Engineer: The target is a CASTOR ACT domain-containing protein from Actinomycetes: MPREYSVTITPQILRVLPGRHAIVAGRPSQGDEVAAFVDAPDDPTTVREARAGEETWRAISSHGSAHGLETAGMTASLLVPLAAADVGVFVTSTSRADLVHVAEAQLDLAVTALTEAGHVVER
The starting nanobody, numbered sequentially along its chain, is: QVQLQESGGGLVQPGGSLRLSCAASGDLSRFNLVGWYRQAPGHQRELVAVKSNGVFSAYTESVKGRFTISRDNARKMVYLQMNSLKPEDTAVYYCNARRPASGGEYYEPYSYWGQGTQVTVSS

Folding the sequences together gives this model.
Amino acid sequence: MPREYSVTITPQILRVLPGRHAIVAGRPSQGDEVAAFVDAPDDPTTVREARAGEETWRAISSHGSAHGLETAGMTASLLVPLAAADVGVFVTSTSRADLVHVAEAQLDLAVTALTEAGHVVER
Amino acid sequence: QVQLQESGGGLVQPGGSLRLSCAASGDLSRFNLVGWYRQAPGHQRELVAVKSNGVFSAYTESVKGRFTISRDNARKMVYLQMNSLKPEDTAVYYCNARRPASGGEYYEPYSYWGQGTQVTVSS
């Protein structure tokens, strides 16, 4: 039989963070209120406080179910239901939690998908 | 538009097995994810399992090792094999099929749902 791969969706306590962010190409500029910077050589990317008129992204944090770097499957437990709902994501992490950004326009859909997957989502 | 119709539910004793089927009225292969959800009275709908067009599946923690999702694109069928059933598995089970956003042309829903089939596990 072909090899099959499966993931267990582990329920987590998640929180929608209050910050409103833009995800933009390039390095941070002086004066930016930066939430994250990915120094990828081919595509440096900055997450910073959104300015007027920019597409707004919201962070969903898994800190309520904080885990170490060694815990397998925790990020997948968030991403599978979001992918199933066709929610676009920008994924970062801290040493103990995931930070998953979703577009503001898809936030309600994202929260519904995560709740249906068994997570508790605090707004 | 695609219609999904579940069958195979029923009454079973704890420890028993059931196989749920979901027949699609159209091309199942256009859906990058198919899945099963369940809802018990007084509870929110819960994701049970999802299956990709490839070798990947994901399961909610409470059914790990007991339930197996499969899909047969040629026969336009999605299945859920449920073993070692427990009273906690009692719910209406819904089939779901999901297309990628880029797979739609004119206005078309991203997600399609069946009408549900009742599974009751009682001693």

Analyst: All structures and binding effects here are model predictions, so experiments might show something different.

Engineer: The first step combines S52L and F56L in CDR2 with A101R in CDR3. Do they do anything to binding at all?

Analyst: Yes, they are predicted to strengthen it. Ala101 only grazed the target's Asp86, whereas arginine packs against it and forms a salt bridge. Leu56 keeps the phenylalanine's contact with target Val7 and trades Val80 for Tyr5, though the binder's Val55 and Ala58 lose some packing. Position 52 has no steady contact either way. The charge pair may explain the gain, but no mutation is isolated. All three enter the template, the best design so far.

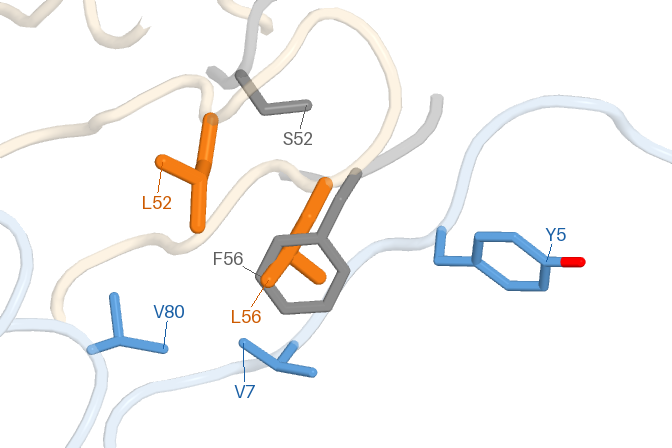
F56L and S52L beside target Tyr5, Val7 and Val80, with old side chains gray, new ones orange and target residues blue. These views use one predicted model apiece and draw its polar contacts as dashes; the description keeps to bonds found in a majority of the models.

Engineer: In which direction does P100F, in CDR3, push binding?

Analyst: Nowhere; predicted binding stays put. Proline had no steady contact, while phenylalanine packs on target Ala83 and Asp86, and the binder's Pro109 also reaches Asp86. However, Arg101 loses its packing and salt bridge there, so gains and losses may cancel. The template stays.

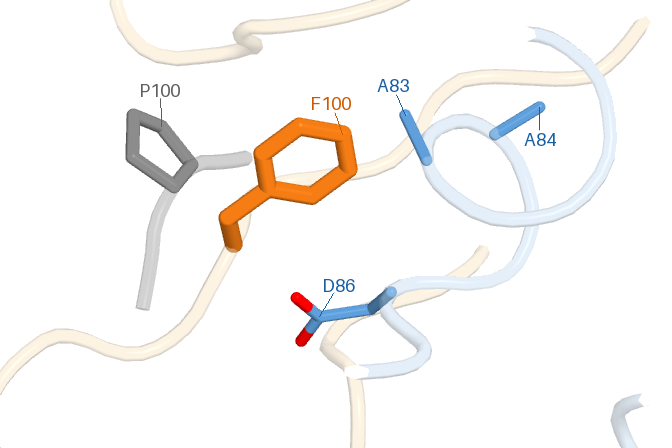
P100F with target Ala83, Ala84 and Asp86.

Engineer: Judge the Y59V variant, in CDR2: does binding drop?

Analyst: No, it is predicted to hold steady. Both residues make backbone hydrogen bonds with Val7 and Ile9 on a target strand, and such bonds need no aromatic ring. The binder's Leu47 loses its packing on Ile9, at no evident cost. Tyr59 remains.

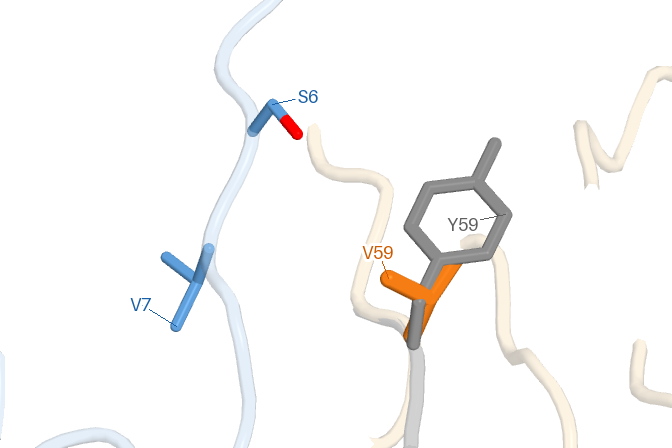
Y59V with target Ser6 and Val7.

Engineer: Is the interaction likely to be reinforced by L33V in CDR1 with G104R in CDR3?

Analyst: Yes, likely reinforced, by the predictions. Valine packs on the target's helical Ala84 as leucine did, and position 104 has no steady contact before or after. Elsewhere in the binder, Leu52 gains packing on Ala83 and Arg101 a backbone hydrogen bond with Asp86, while Arg98 stops packing on Ala84. The smaller valine may let the helix settle closer, though I can't separate the mutations. Both join the template.

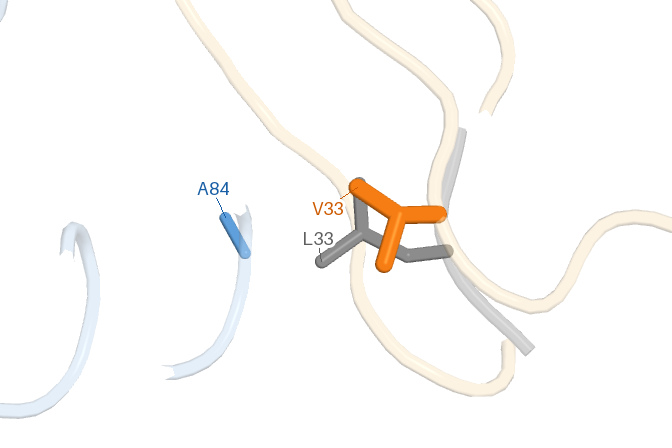
L33V with target Ala84.

Engineer: I'd welcome your opinion on whether A58S, in CDR2, pushes affinity up or down.

Analyst: Down, in the model. Alanine packs on target Ile9 and Val80, and serine keeps only Ile9, although the binder's Leu56 gains contact with Val7. A hydroxyl is probably costly to bury among these hydrophobic side chains. The template keeps Ala58.

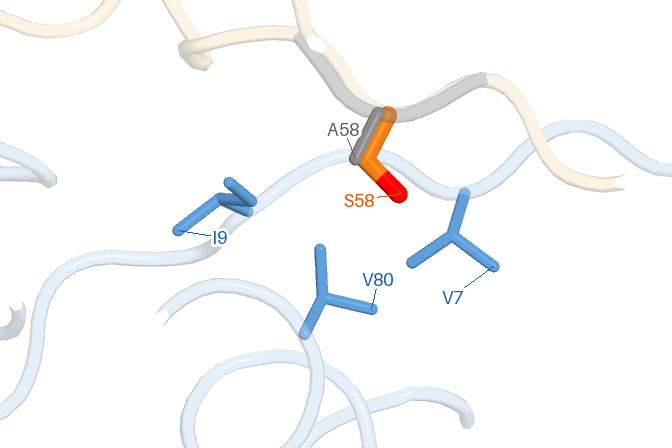
A58S with target Val7, Ile9 and Val80.

Engineer: If the binder carried Y59F, would its binding get stronger?

Analyst: No, it is expected to stay about the same. The backbone bonds to target Val7 and Ile9 persist without the tyrosine hydroxyl. As with valine, this suggests the main chain does the work here. The template is unchanged.

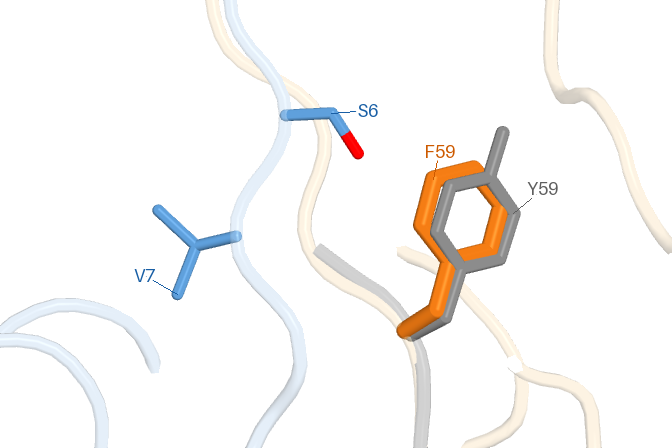
Y59F with target Ser6 and Val7.

Engineer: Do V33W and P100Q together do anything to binding?

Analyst: Yes, they are predicted to weaken it greatly. Tryptophan keeps valine's contact with target Ala84 and adds Val80, but the binder's Leu52 comes off Ala83. Glutamine loses proline's faint touch on Asp86. The large ring may crowd the helix, though glutamine could share the blame. Neither is kept.

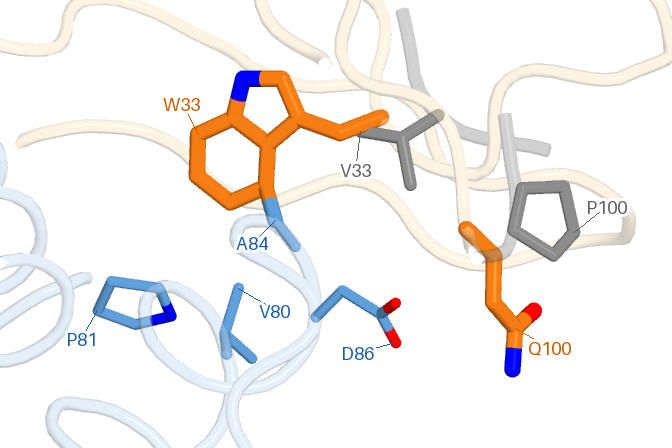
V33W and P100Q with target Val80, Pro81, Ala84 and Asp86.

Engineer: Which way do V33Y and the CDR2 mutations S57M and A58N push binding?

Analyst: Sharply downward, as predicted. In the template, Val33 packs on target Ala84, Ser57 makes backbone bonds with Tyr5 and Val7, and Ala58 rests on Ile9 and Val80. The variant has no reliable placement, so its contacts can't be read. Bulk at 33 and polarity at 58 are plausible causes, given the earlier steps. The template stands.

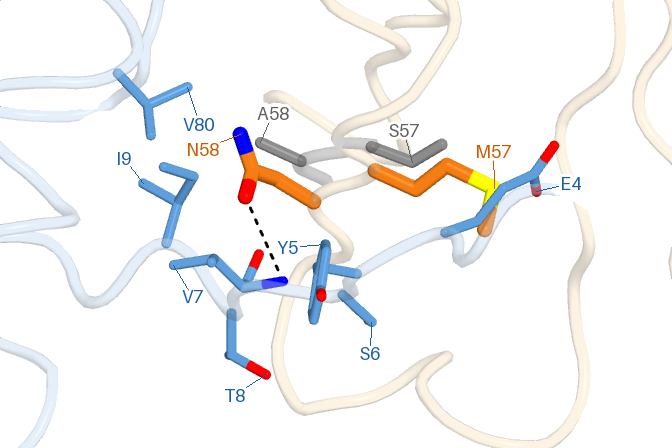
S57M and A58N with target residues Glu4 through Ile9 and Val80.

Engineer: Judge the variant with V33K and L52Y: does binding drop?

Analyst: Yes, the predicted drop is large. Lysine still packs on target Ala84, but brings a charge to a nonpolar patch. Tyrosine touches only Ala83, where leucine covered Ala83 and Ala84, and the binder's Arg101 loses its hydrogen bond with Asp86. Either mutation could be responsible, and both are discarded.

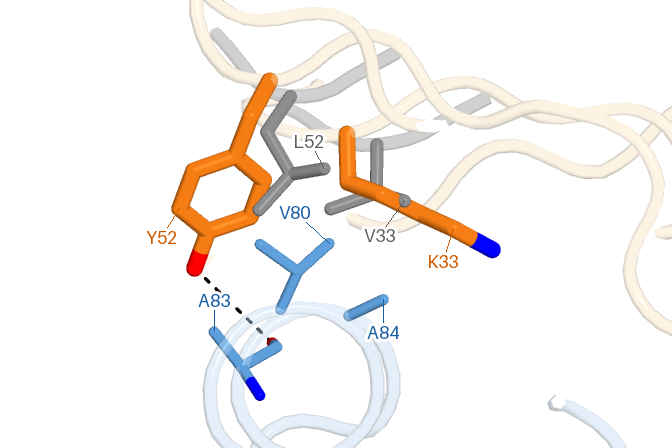
L52Y and V33K with target Val80, Ala83 and Ala84.

Engineer: Is the interaction likely to be reinforced by P100F on the current template?

Analyst: Yes, the predictions have it reinforced. Proline only brushed target Asp86, while phenylalanine packs on Ala84 and Asp86, and the binder's Pro109 gains Ala85 and Asp86. Arg101 gives up packing on Asp86 but keeps its hydrogen bond. This mutation was neutral before L33V and G104R, so its value apparently depends on how the surrounding loops sit. Phe100 joins the template.

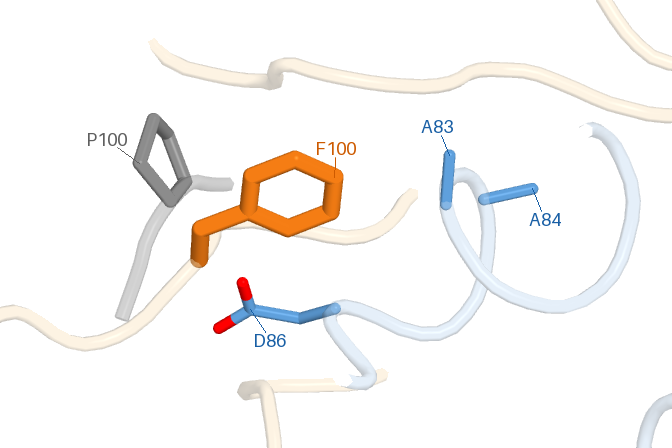
P100F with target Ala83, Ala84 and Asp86.

Engineer: Would you say Y110E, in CDR3, pushes affinity up or down?

Analyst: Neither direction, the model suggests. Neither tyrosine nor glutamate has a steady target contact, which probably explains why so different a side chain is tolerated. Tyr110 stays.

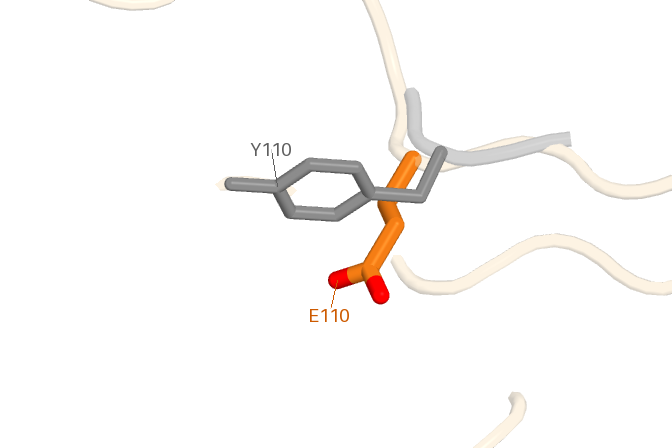
Y110E, with no target residue near enough to draw.

Engineer: If the binder carried G54Y and S57F in CDR2, plus F100K, would binding get stronger?

Analyst: No, it is expected to weaken instead. Tyr54 loses glycine's faint contact with target Glu4. Phe57 keeps the backbone bonds and adds packing on Glu4 and Ser6, but the binder's Lys51 loses its salt bridge to Glu4. Lys100 merely skims Asp86, giving up the ring's packing, and Pro109 leaves Ala85 and Asp86, although Arg101 regains packing on Asp86. Losses at either site could account for it. None is kept.

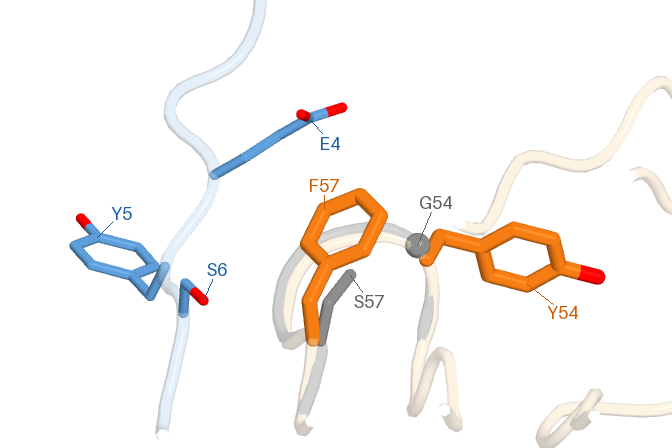
S57F and G54Y with target Glu4, Tyr5 and Ser6.

Engineer: Does E105S, in CDR3, do anything to binding at all?

Analyst: Not really, it is predicted to be neutral. Glutamate has no steady contact and serine only grazes target Gln106, so the charge seems unimportant. The template keeps Glu105.

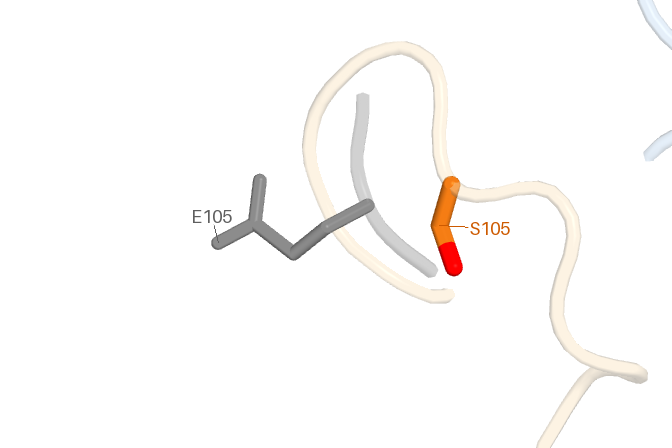
E105S, with the old binder laid onto the new pose and no target residue near enough to draw.

Engineer: In which direction do G54D and the CDR3 mutation E108P push binding?

Analyst: Nowhere, as modelled. Asp54 brushes target Arg3 as well as Glu4, without forming a salt bridge, and Pro108 skims Leu109 just as glutamate did. The binder's Val55 gains packing on Tyr5 while Arg101 loses its bond with Asp86. Both mutated positions look peripheral, and the template stays.

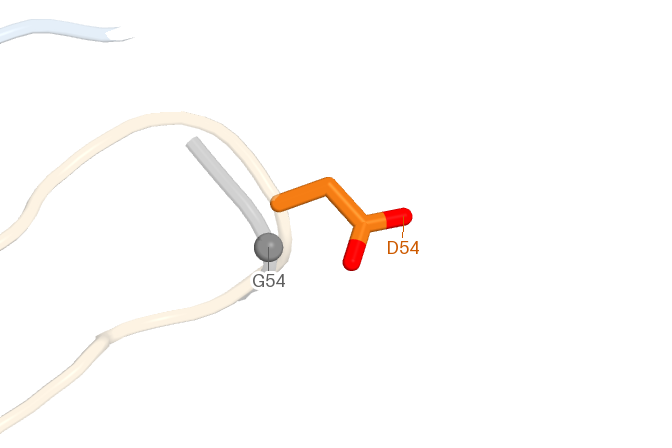
G54D, with no target residue near enough to draw.

Engineer: Judge the CDR3 variant with S102G, E108P and Y110E: does binding drop?

Analyst: No, computed binding holds steady. Gly102 gains a faint touch on target Asp86, position 108 still grazes Leu109, and 110 remains out of steady contact. The binder's Arg101 again loses its hydrogen bond, which therefore seems dispensable. Nothing is carried forward.

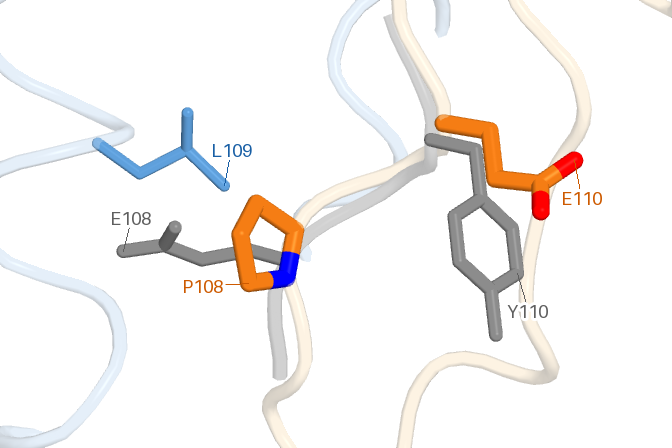
E108P and Y110E with target Leu109.

Engineer: Is the interaction likely to be reinforced by G54D with R101S and Y107R in CDR3?

Analyst: No, it is likely left as is, the model says. Asp54 grazes target Glu4 as glycine did, and Ser101 replaces arginine's hydrogen bond with a light touch on Asp86. Tyr107 packed on target Ala105 and Gln106 and made a backbone hydrogen bond with the latter, whereas arginine only brushes Asp86 and Gln106. The contacts don't explain why these losses cost so little. The template stays.

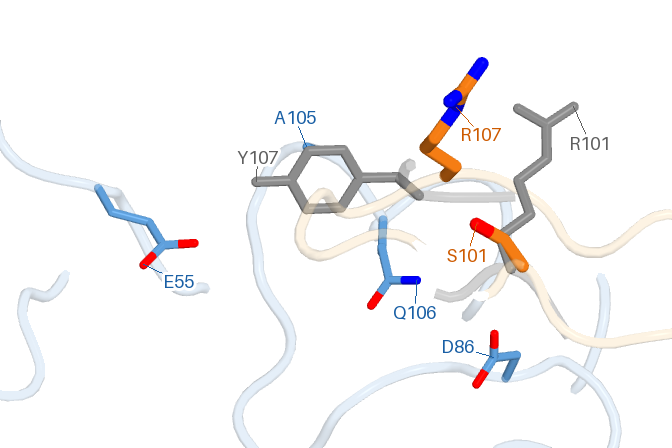
Y107R and R101S with target Glu55, Asp86, Ala105 and Gln106.

Engineer: Which design is best overall?

Analyst: The one carrying L33V, S52L, F56L, P100F, A101R and G104R. It is predicted to bind far better than the start, with a confidently modelled interface: QVQLQESGGGLVQPGGSLRLSCAASGDLSRFNVVGWYRQAPGHQRELVAVKLNGVLSAYTESVKGRFTISRDNARKMVYLQMNSLKPEDTAVYYCNARRFRSGREYYEPYSYWGQGTQVTVSS

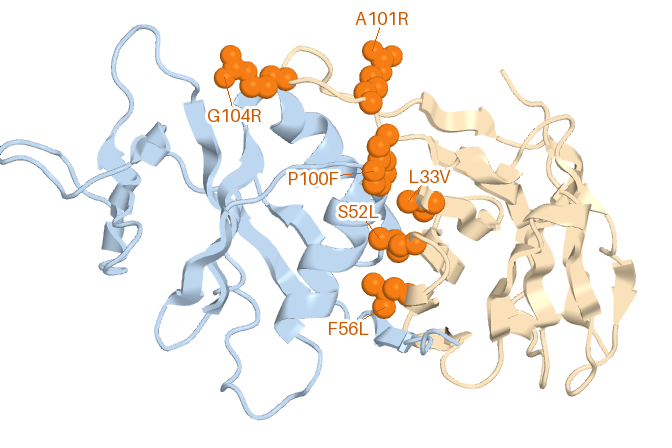
The whole final complex, with the target pale blue, the binder pale orange and side chains that differ from the start as orange spheres.

Engineer: So what does this target want from a binder?

Analyst: The predictions favor CDR2 lying along the target strand from Tyr5 to Ile9, held by backbone bonds from binder positions 55, 57 and 59. Position 59 accepts tyrosine, phenylalanine or valine, while 58 prefers nonpolar alanine to serine. Around target Ala83 to Asp86, they favor hydrophobic side chains: compact valine at 33, leucine at 52 and, in that setting, phenylalanine at 100, with Pro109 alongside.

The binder's Lys51 and Arg45 form salt bridges with target Glu4 and Glu116, and its Tyr37, Leu47, Glu61 and Lys64 add framework contacts, though none of these is mutated here. Positions 105, 108 and 110 look tolerant, and the contacts of Arg101 and Tyr107 appear replaceable. The predictions argue against polarity at 58, and against bulk or charge at 33, although that last warning rests only on combined mutations.